A phenylalanine on a loop of the target, a core-binding (CB) domain-containing protein from Bacillota, marked one edge of this site. Beside it lay a hydrophobic helical surface bordered by arginines, and beyond that a tyrosine-rich tail. All structures and binding effects here were computed rather than measured, and may be mistaken.

Target sequence: MQSKPLTKLLEELEQELMRLGYTEGSLKFYRRRWKMLLDFAKSRGENYFSEQLGIDFVEKHFNILEKDFDKTLSQKDTQELRVIRMVGDFQLHHSVLRRYYKCLYPL

Starting binder, an 89-residue minibinder: SLSKEELLSILKKIIELIREDISLAKEYSDIFKEVIKILKERGDKRAIWYVSDFEEIRYSYRYNLGKLGYSEEEINIISKEKFGFDFNN

This is the structural model for those sequences.
Amino acid sequence: MQSKPLTKLLEELEQELMRLGYTEGSLKFYRRRWKMLLDFAKSRGENYFSEQLGIDFVEKHFNILEKDFDKTLSQKDTQELRVIRMVGDFQLHHSVLRRYYKCLYPL
Amino acid sequence: SLSKEELLSILKKIIELIREDISLAKEYSDIFKEVIKILKERGDKRAIWYVSDFEEIRYSYRYNLGKLGYSEEEINIISKEKFGFDFNN
Repeated sequence: MQSKPLTKLLEELEQELMRLGYTEGSLKFYRRRWKMLLDFAKSRGENYFSEQLGIDFVEKHFNILEKDFDKTLSQKDTQELRVIRMVGDFQLHHSVLRRYYKCLYPL
Repeated sequence: SLSKEELLSILKKIIELIREDISLAKEYSDIFKEVIKILKERGDKRAIWYVSDFEEIRYSYRYNLGKLGYSEEEINIISKEKFGFDFNN
């Protein structure tokens, strides 16, 4: 079920990232990718985010789906997927799923 | 044989388990990769989101080991031996 236009969804997502303390450099990275996503959706006459829109966008702009998934993706590929995955997660849960980048693991 | 939806559910569960307890990564990484291969062969592009989740977990722990002062060689050895993460080159 679609509850918000993509533009509104992305505005709210940006506000949440700011609340969580994301750096301005990270926000610029996300805004650039979100603008590309908005332009892609507009070109298809779509005003709402969907899983299929996300997959099609990744396929067109990142060419990741033809890569060998049983080998490592690059960090850039992973970051670009995260930007789009984050939109879907936020649409469904109204939260940004934290990744545990700073968890210290005792050896 | 399992349906595409069942295979995606397995991926989701493995990611949830590893996020809760990284020590399970070694046990489940091979199964995760096999399920990804099956979904890729069947053309199910939705698998990409779980590949993304798995790679985020791997890079997060690589980053944490670097913050602890391990060299790149040590990170590769520890990651493979403790978590089953094989970082390419």

The binder laid its third helix across the site, while its second helix met the loop carrying the target's F69. Each round made substitutions in the template, meaning the best binder up to that point.

When the binder underwent W49S, Y50H and L68R, its complex was predicted to form less readily. No reliable pose emerged. On the binder's third helix, W49 had covered the target's G54, I55, V58, I84 and R85, whereas Y50 and L68 had only grazed the target. Serine cannot fill a tryptophan's space, making W49S the likeliest cause, though it was not tested alone.

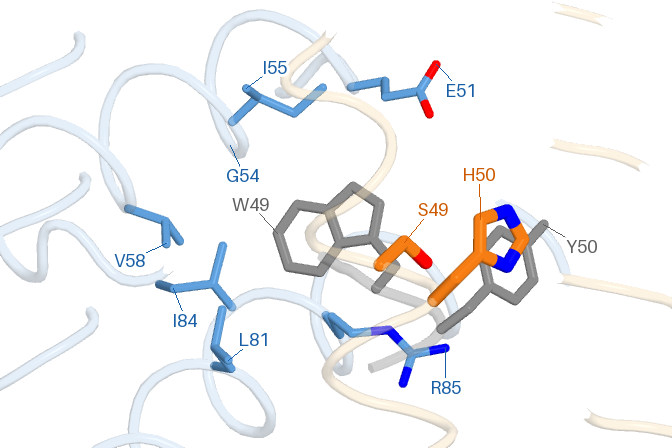
W49S and Y50H near the target's G54, I55, I84 and R85, with old side chains gray, new ones orange and target residues blue. Dashes in these pictures mark polar contacts in a single prediction; the text follows the consensus of the predictions, so the two can differ.

Following I36A and E55P, the target was expected to be bound worse than by the template. The model again found no dependable pose. The binder's I36 had rested on the target's F69, and its E55 on the target's T72 and L73. Alanine offers less hydrophobic surface, and proline may have disrupted the third helix.

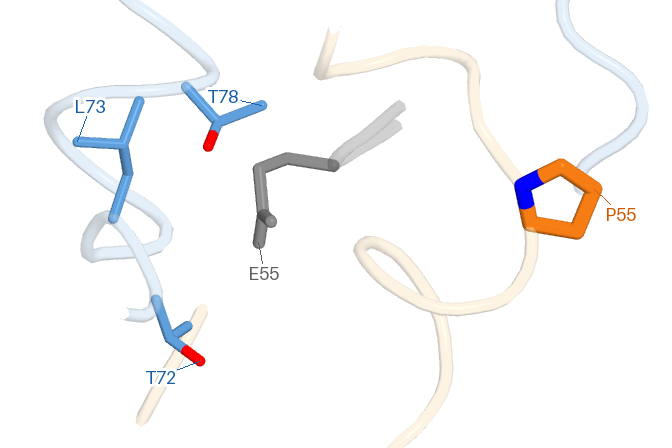
E55P, laid onto the earlier pose, beside the target's T72, L73 and T78.

When the binder carried R46Y and Y61F, its predicted affinity held about steady. Y46 kept the contact with the target's E51, reached I55 and hydrogen-bonded to Q52, while F61 settled against the target's P106. The binder's W49 lost its backbone hydrogen bond to the target's R85, so gains and losses may have cancelled. The template was unchanged.

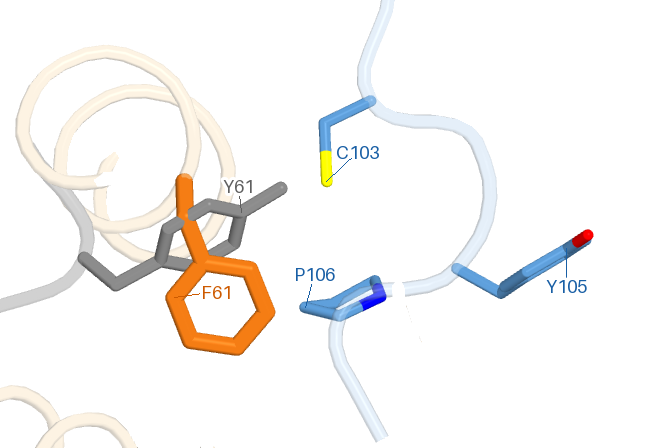
Y61F near the target's C103, Y105 and P106.

The I22V and F54Y substitutions boosted predicted affinity, and the variant became the template. Direct contacts did not explain this: valine gave up isoleucine's contact with the target's Y105, and position 54 had no lasting target contact with either ring. Elsewhere, the binder's Y61 gained a hydrogen bond to the target's P106 backbone and its F87 reached the target's K71, perhaps through a shift in internal packing.

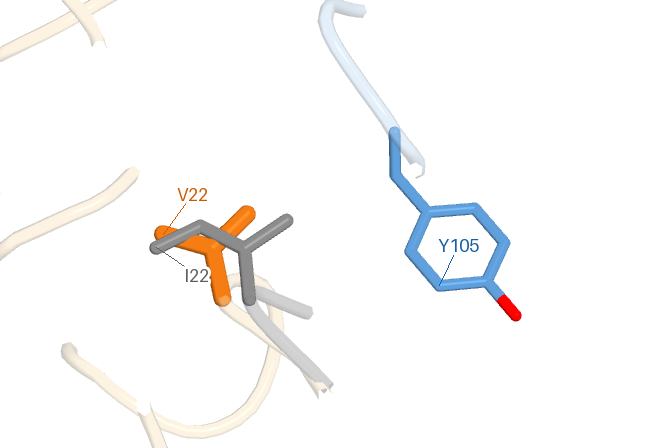
I22V beside the target's Y105.

With K45D and I48T, the binder gripped the target far worse in the model. No credible pose remained, and both were dropped. K45 had lain along the target's I55 and L65 and formed a salt bridge with its E59, which aspartate would be expected to repel. I48 had nestled among the target's I64, L65, F69 and L81, a greasy setting that probably suited threonine poorly.

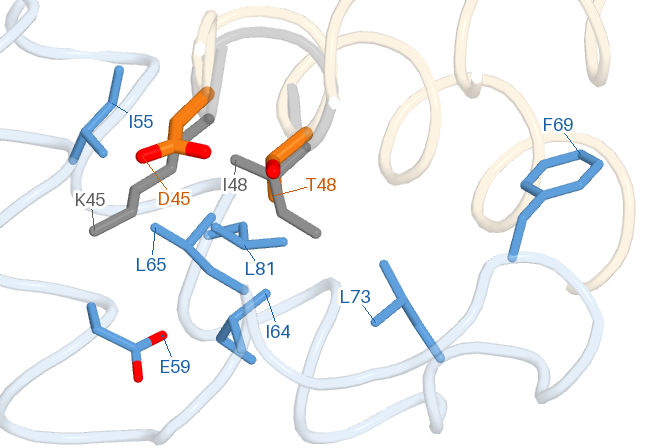
I48T and K45D among the target's I55, E59, I64, L65, F69 and L81.

The predicted consequence of Y59A and Y63F was weakened binding. The binder's Y59 had hydrogen-bonded to the target's L73 backbone and leaned on S74, Q75 and T78, and alanine kept none of this. Position 63 made no stable target contact before or after, which pointed to Y59A, although contacts with the target's P106 also disappeared.

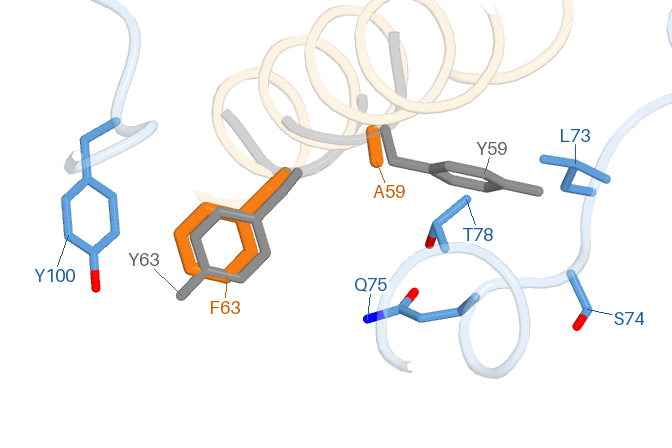
Y59A and Y63F with the target's L73, S74, Q75, T78 and Y100.

Once the binder underwent K45W, Y59M and N88E, the modelled complex formed less readily. W45 still touched the target's I55 and L65 but could not keep the salt bridge to E59. M59 reached the target's Q75 and T78 without the hydrogen bond to L73, and E88, in a binder loop, lost a marginal contact with the target's K71. Either missing polar interaction could have mattered.

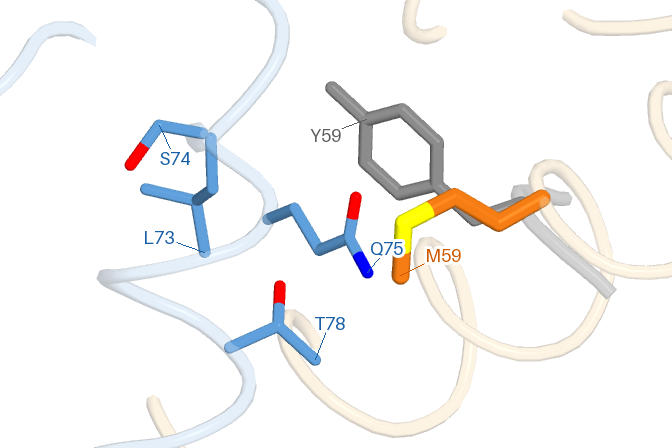
Y59M beside the target's L73, S74, Q75 and T78.

Following V51I and L68I, the target was predicted to be bound worse than by the template. Valine had touched both F69 and L73 of the target, but isoleucine kept only F69, and the binder's K40 and I48 came away from that ring. Position 68 stayed against the target's P106. The extra carbon at 51 may have crowded a snug fit.

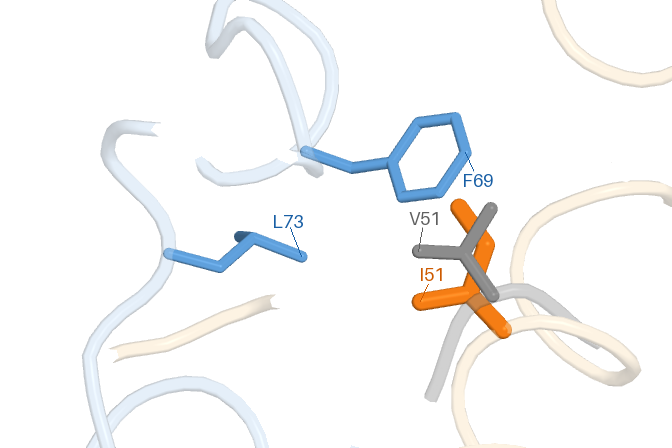
V51I next to the target's F69 and L73.

With the binder carrying I78R and N88D, its computed affinity stayed about level, and the template stood. R78, on the fourth helix, lost isoleucine's contact with the target's L107, and D88 lost a faint one with its K71. Those contacts were perhaps dispensable, or were offset as the binder's K33 and K40 made new polar links to the target's D70 and K67.

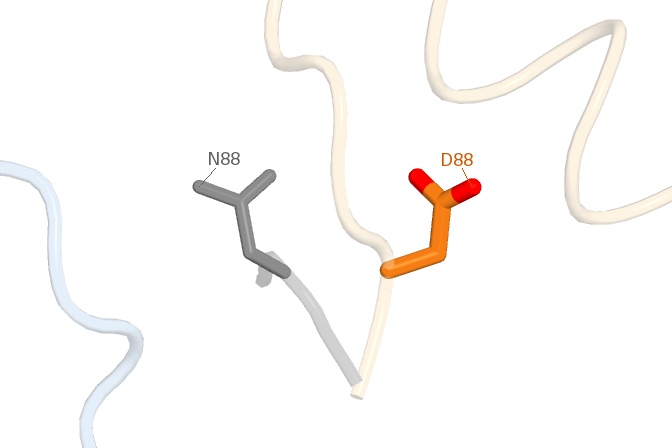
N88D, with the old binder laid onto the new pose and no target residue close enough to draw.

The S52T and Y59H substitutions compromised predicted affinity. T52 added the target's T78 to its contact with L81. H59 preserved the hydrogen bond to the target's L73 backbone and still met Q75, but no longer S74 or T78. Tyrosine's larger ring may therefore have mattered beyond its hydrogen bond, though threonine could share the blame, since the neighboring W49 slipped off the target's I84.

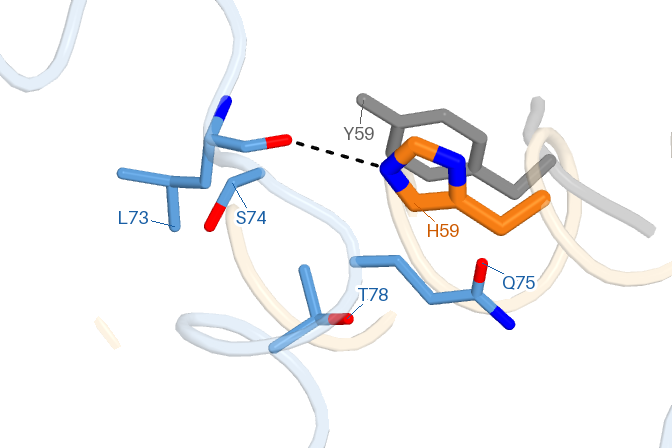
Y59H beside the target's L73, S74, Q75 and T78.

With I36V and K45Y, the binder was predicted to grip the target better, and both entered the template. V36 sat against the target's F69 and D70, where isoleucine had by then only brushed F69. Y45 gave up the salt bridge to the target's E59 and lay against L65 and F69. Closer packing around F69 plausibly outweighed the lost charge pair, something tryptophan at 45, which missed that ring, had not offered.

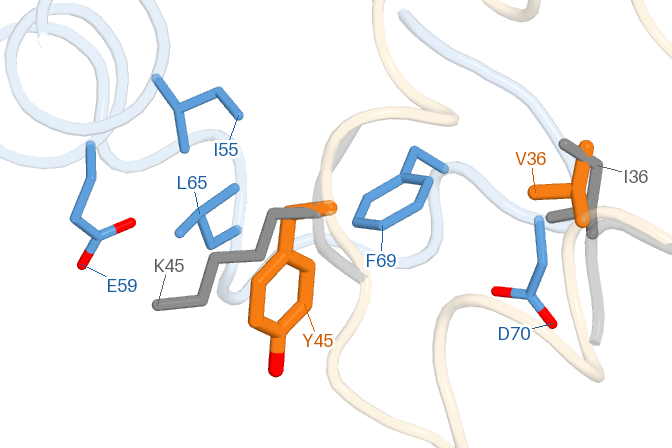
K45Y and I36V near the target's I55, E59, L65, F69 and D70.

The computed consequence of R19K, I48L and Y59A was greatly weakened binding. The pose shifted. K19, on the first helix, made only glancing contacts, L48 traded the target's F69 for I64, and A59 again lost all of tyrosine's interactions. The binder's V51 and R58 also let go of the target's L73 and T72, suggesting that its hold on this loop had loosened at several points.

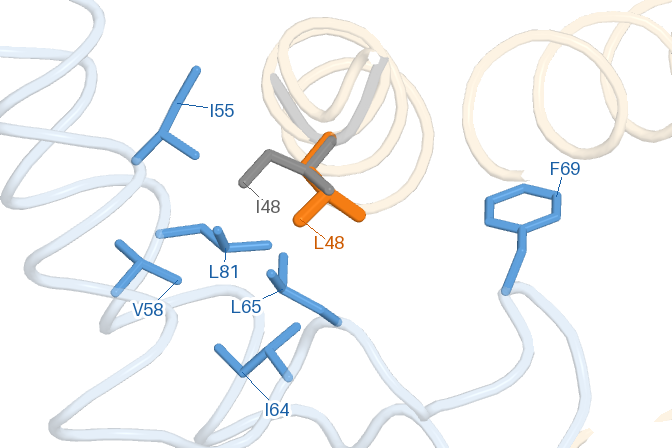
I48L among the target's I55, I64, L65, F69 and L81.

When the binder underwent D53E, Y61L and L68Y, its complex was predicted to form more readily, giving a new template. E53 lay against the target's R85 instead of forming aspartate's salt bridge, while the binder's S52 gained a hydrogen bond and its E56 a salt bridge to that arginine. L61 withdrew from the target's Y105, and Y68 reached its L107. The reorganization around R85 was a plausible cause, but no substitution was isolated.

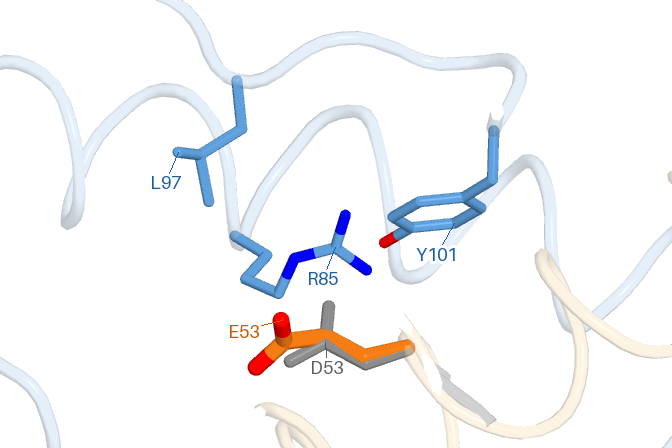
D53E near the target's R85, L97 and Y101.

Following V36I, Y45F and S60V, the target was expected to be bound worse than by the template. The contacts gave little explanation. I36 and F45 kept their predecessors' partners in the target, and V60 made firmer contact with its Y101. The lost hydroxyls or the added bulk at 36 may have carried a cost.

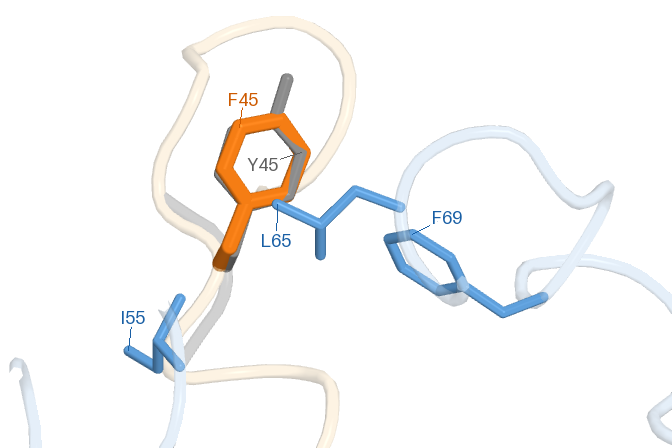
Y45F with the target's I55, L65 and F69.

When the binder carried R46F, E56Y and S60D, its predicted affinity fell. F46 spread across the target's E51, Q52 and I55, and D60 hydrogen-bonded to its Y101. Y56, however, only leaned on the target's R82, where glutamate had formed salt bridges with both R82 and R85, and the binder's S52 lost its bond to R85. The new contacts apparently could not replace that network.

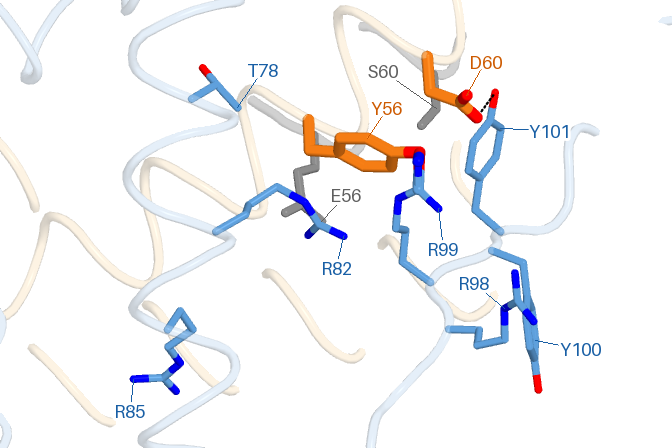
E56Y and S60D near the target's R82, R85, R99 and Y101.

The K37E and K82A substitutions severely compromised predicted affinity. The binder's K37 had only skimmed the target's D70, but glutamate placed a like charge beside it. On the fourth helix, A82 lost lysine's contact with the target's Y105. Repulsion at the loop, lost packing at the tail, or both could have been responsible.

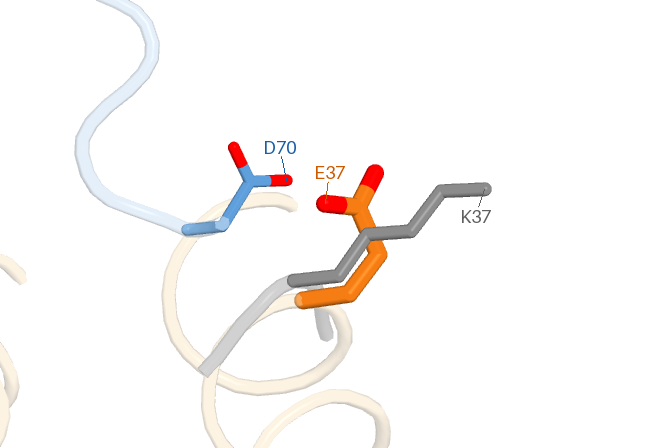
K37E beside the target's D70.

With R19Y, I48L and W49F, the binder gripped the target worse in the model. Y19 removed a positive charge near the target's R85 and engaged its R99, Y100 and C103. L48 kept the target's F69 this time and gained I64 and L81, but left L65. F49 lost tryptophan's hydrogen bond to the target's E51 and its contact with G54. The changes at 48 and 49 probably outweighed any gain at 19.

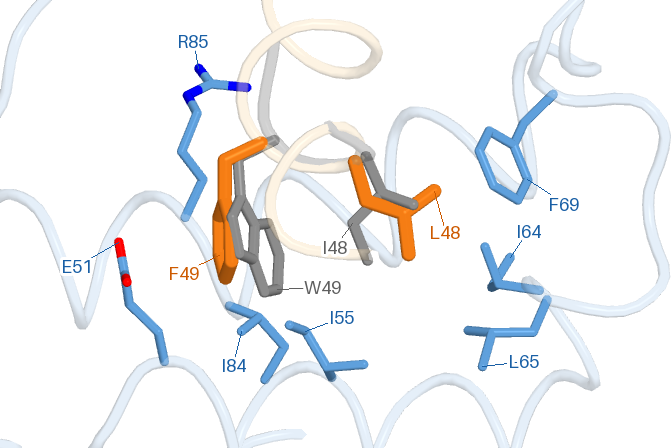
W49F and I48L among the target's E51, I55, I64, L65, F69, I84 and R85.

The best design overall carried I22V, I36V, K45Y, D53E, F54Y, Y61L and L68Y. It was predicted to bind far better than the starting binder, with a confidently modelled interface.

Its sequence: SLSKEELLSILKKIIELIREDVSLAKEYSDIFKEVVKILKERGDYRAIWYVSEYEEIRYSLRYNLGKYGYSEEEINIISKEKFGFDFNN

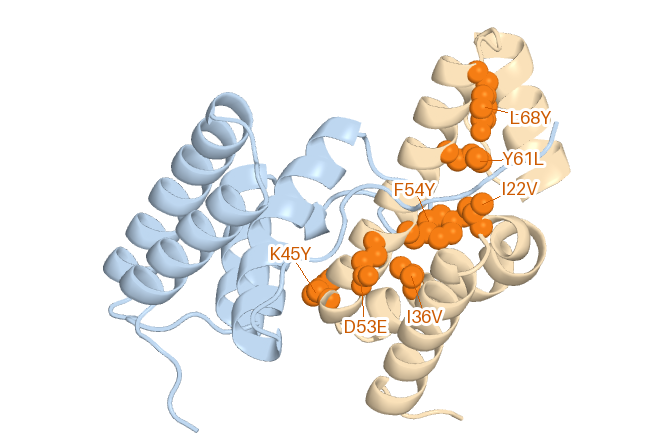
The whole final complex, with the target pale blue, the binder pale orange and side chains that differ from the start as orange spheres.

Because substitutions always came in groups, the preferences at single positions remained inferences. The predictions favored a close hydrophobic fit around the target's F69, L65 and L73, supplied by the binder's V36, Y45, I48 and V51, with K40 pairing with the target's D70. They favored tryptophan at binder position 49, broad enough to span the target's G54, I55 and I84 while hydrogen-bonding to E51. The target's R82 and R85 were best met by the binder's S52, E53 and E56, and its L73 to Q75 stretch by tyrosine at 59. At the tail, the binder's Y68 met the target's L107, and its L65, I78, K82 and F83 gathered on Y105.

The predictions went against variants with acids near the target's E59 or D70, proline in the third helix, smaller residues at 49 or 59, leucine or threonine at 48, or no glutamate at 56. Extra contacts at the margins did not appear to compensate for disturbing these central positions.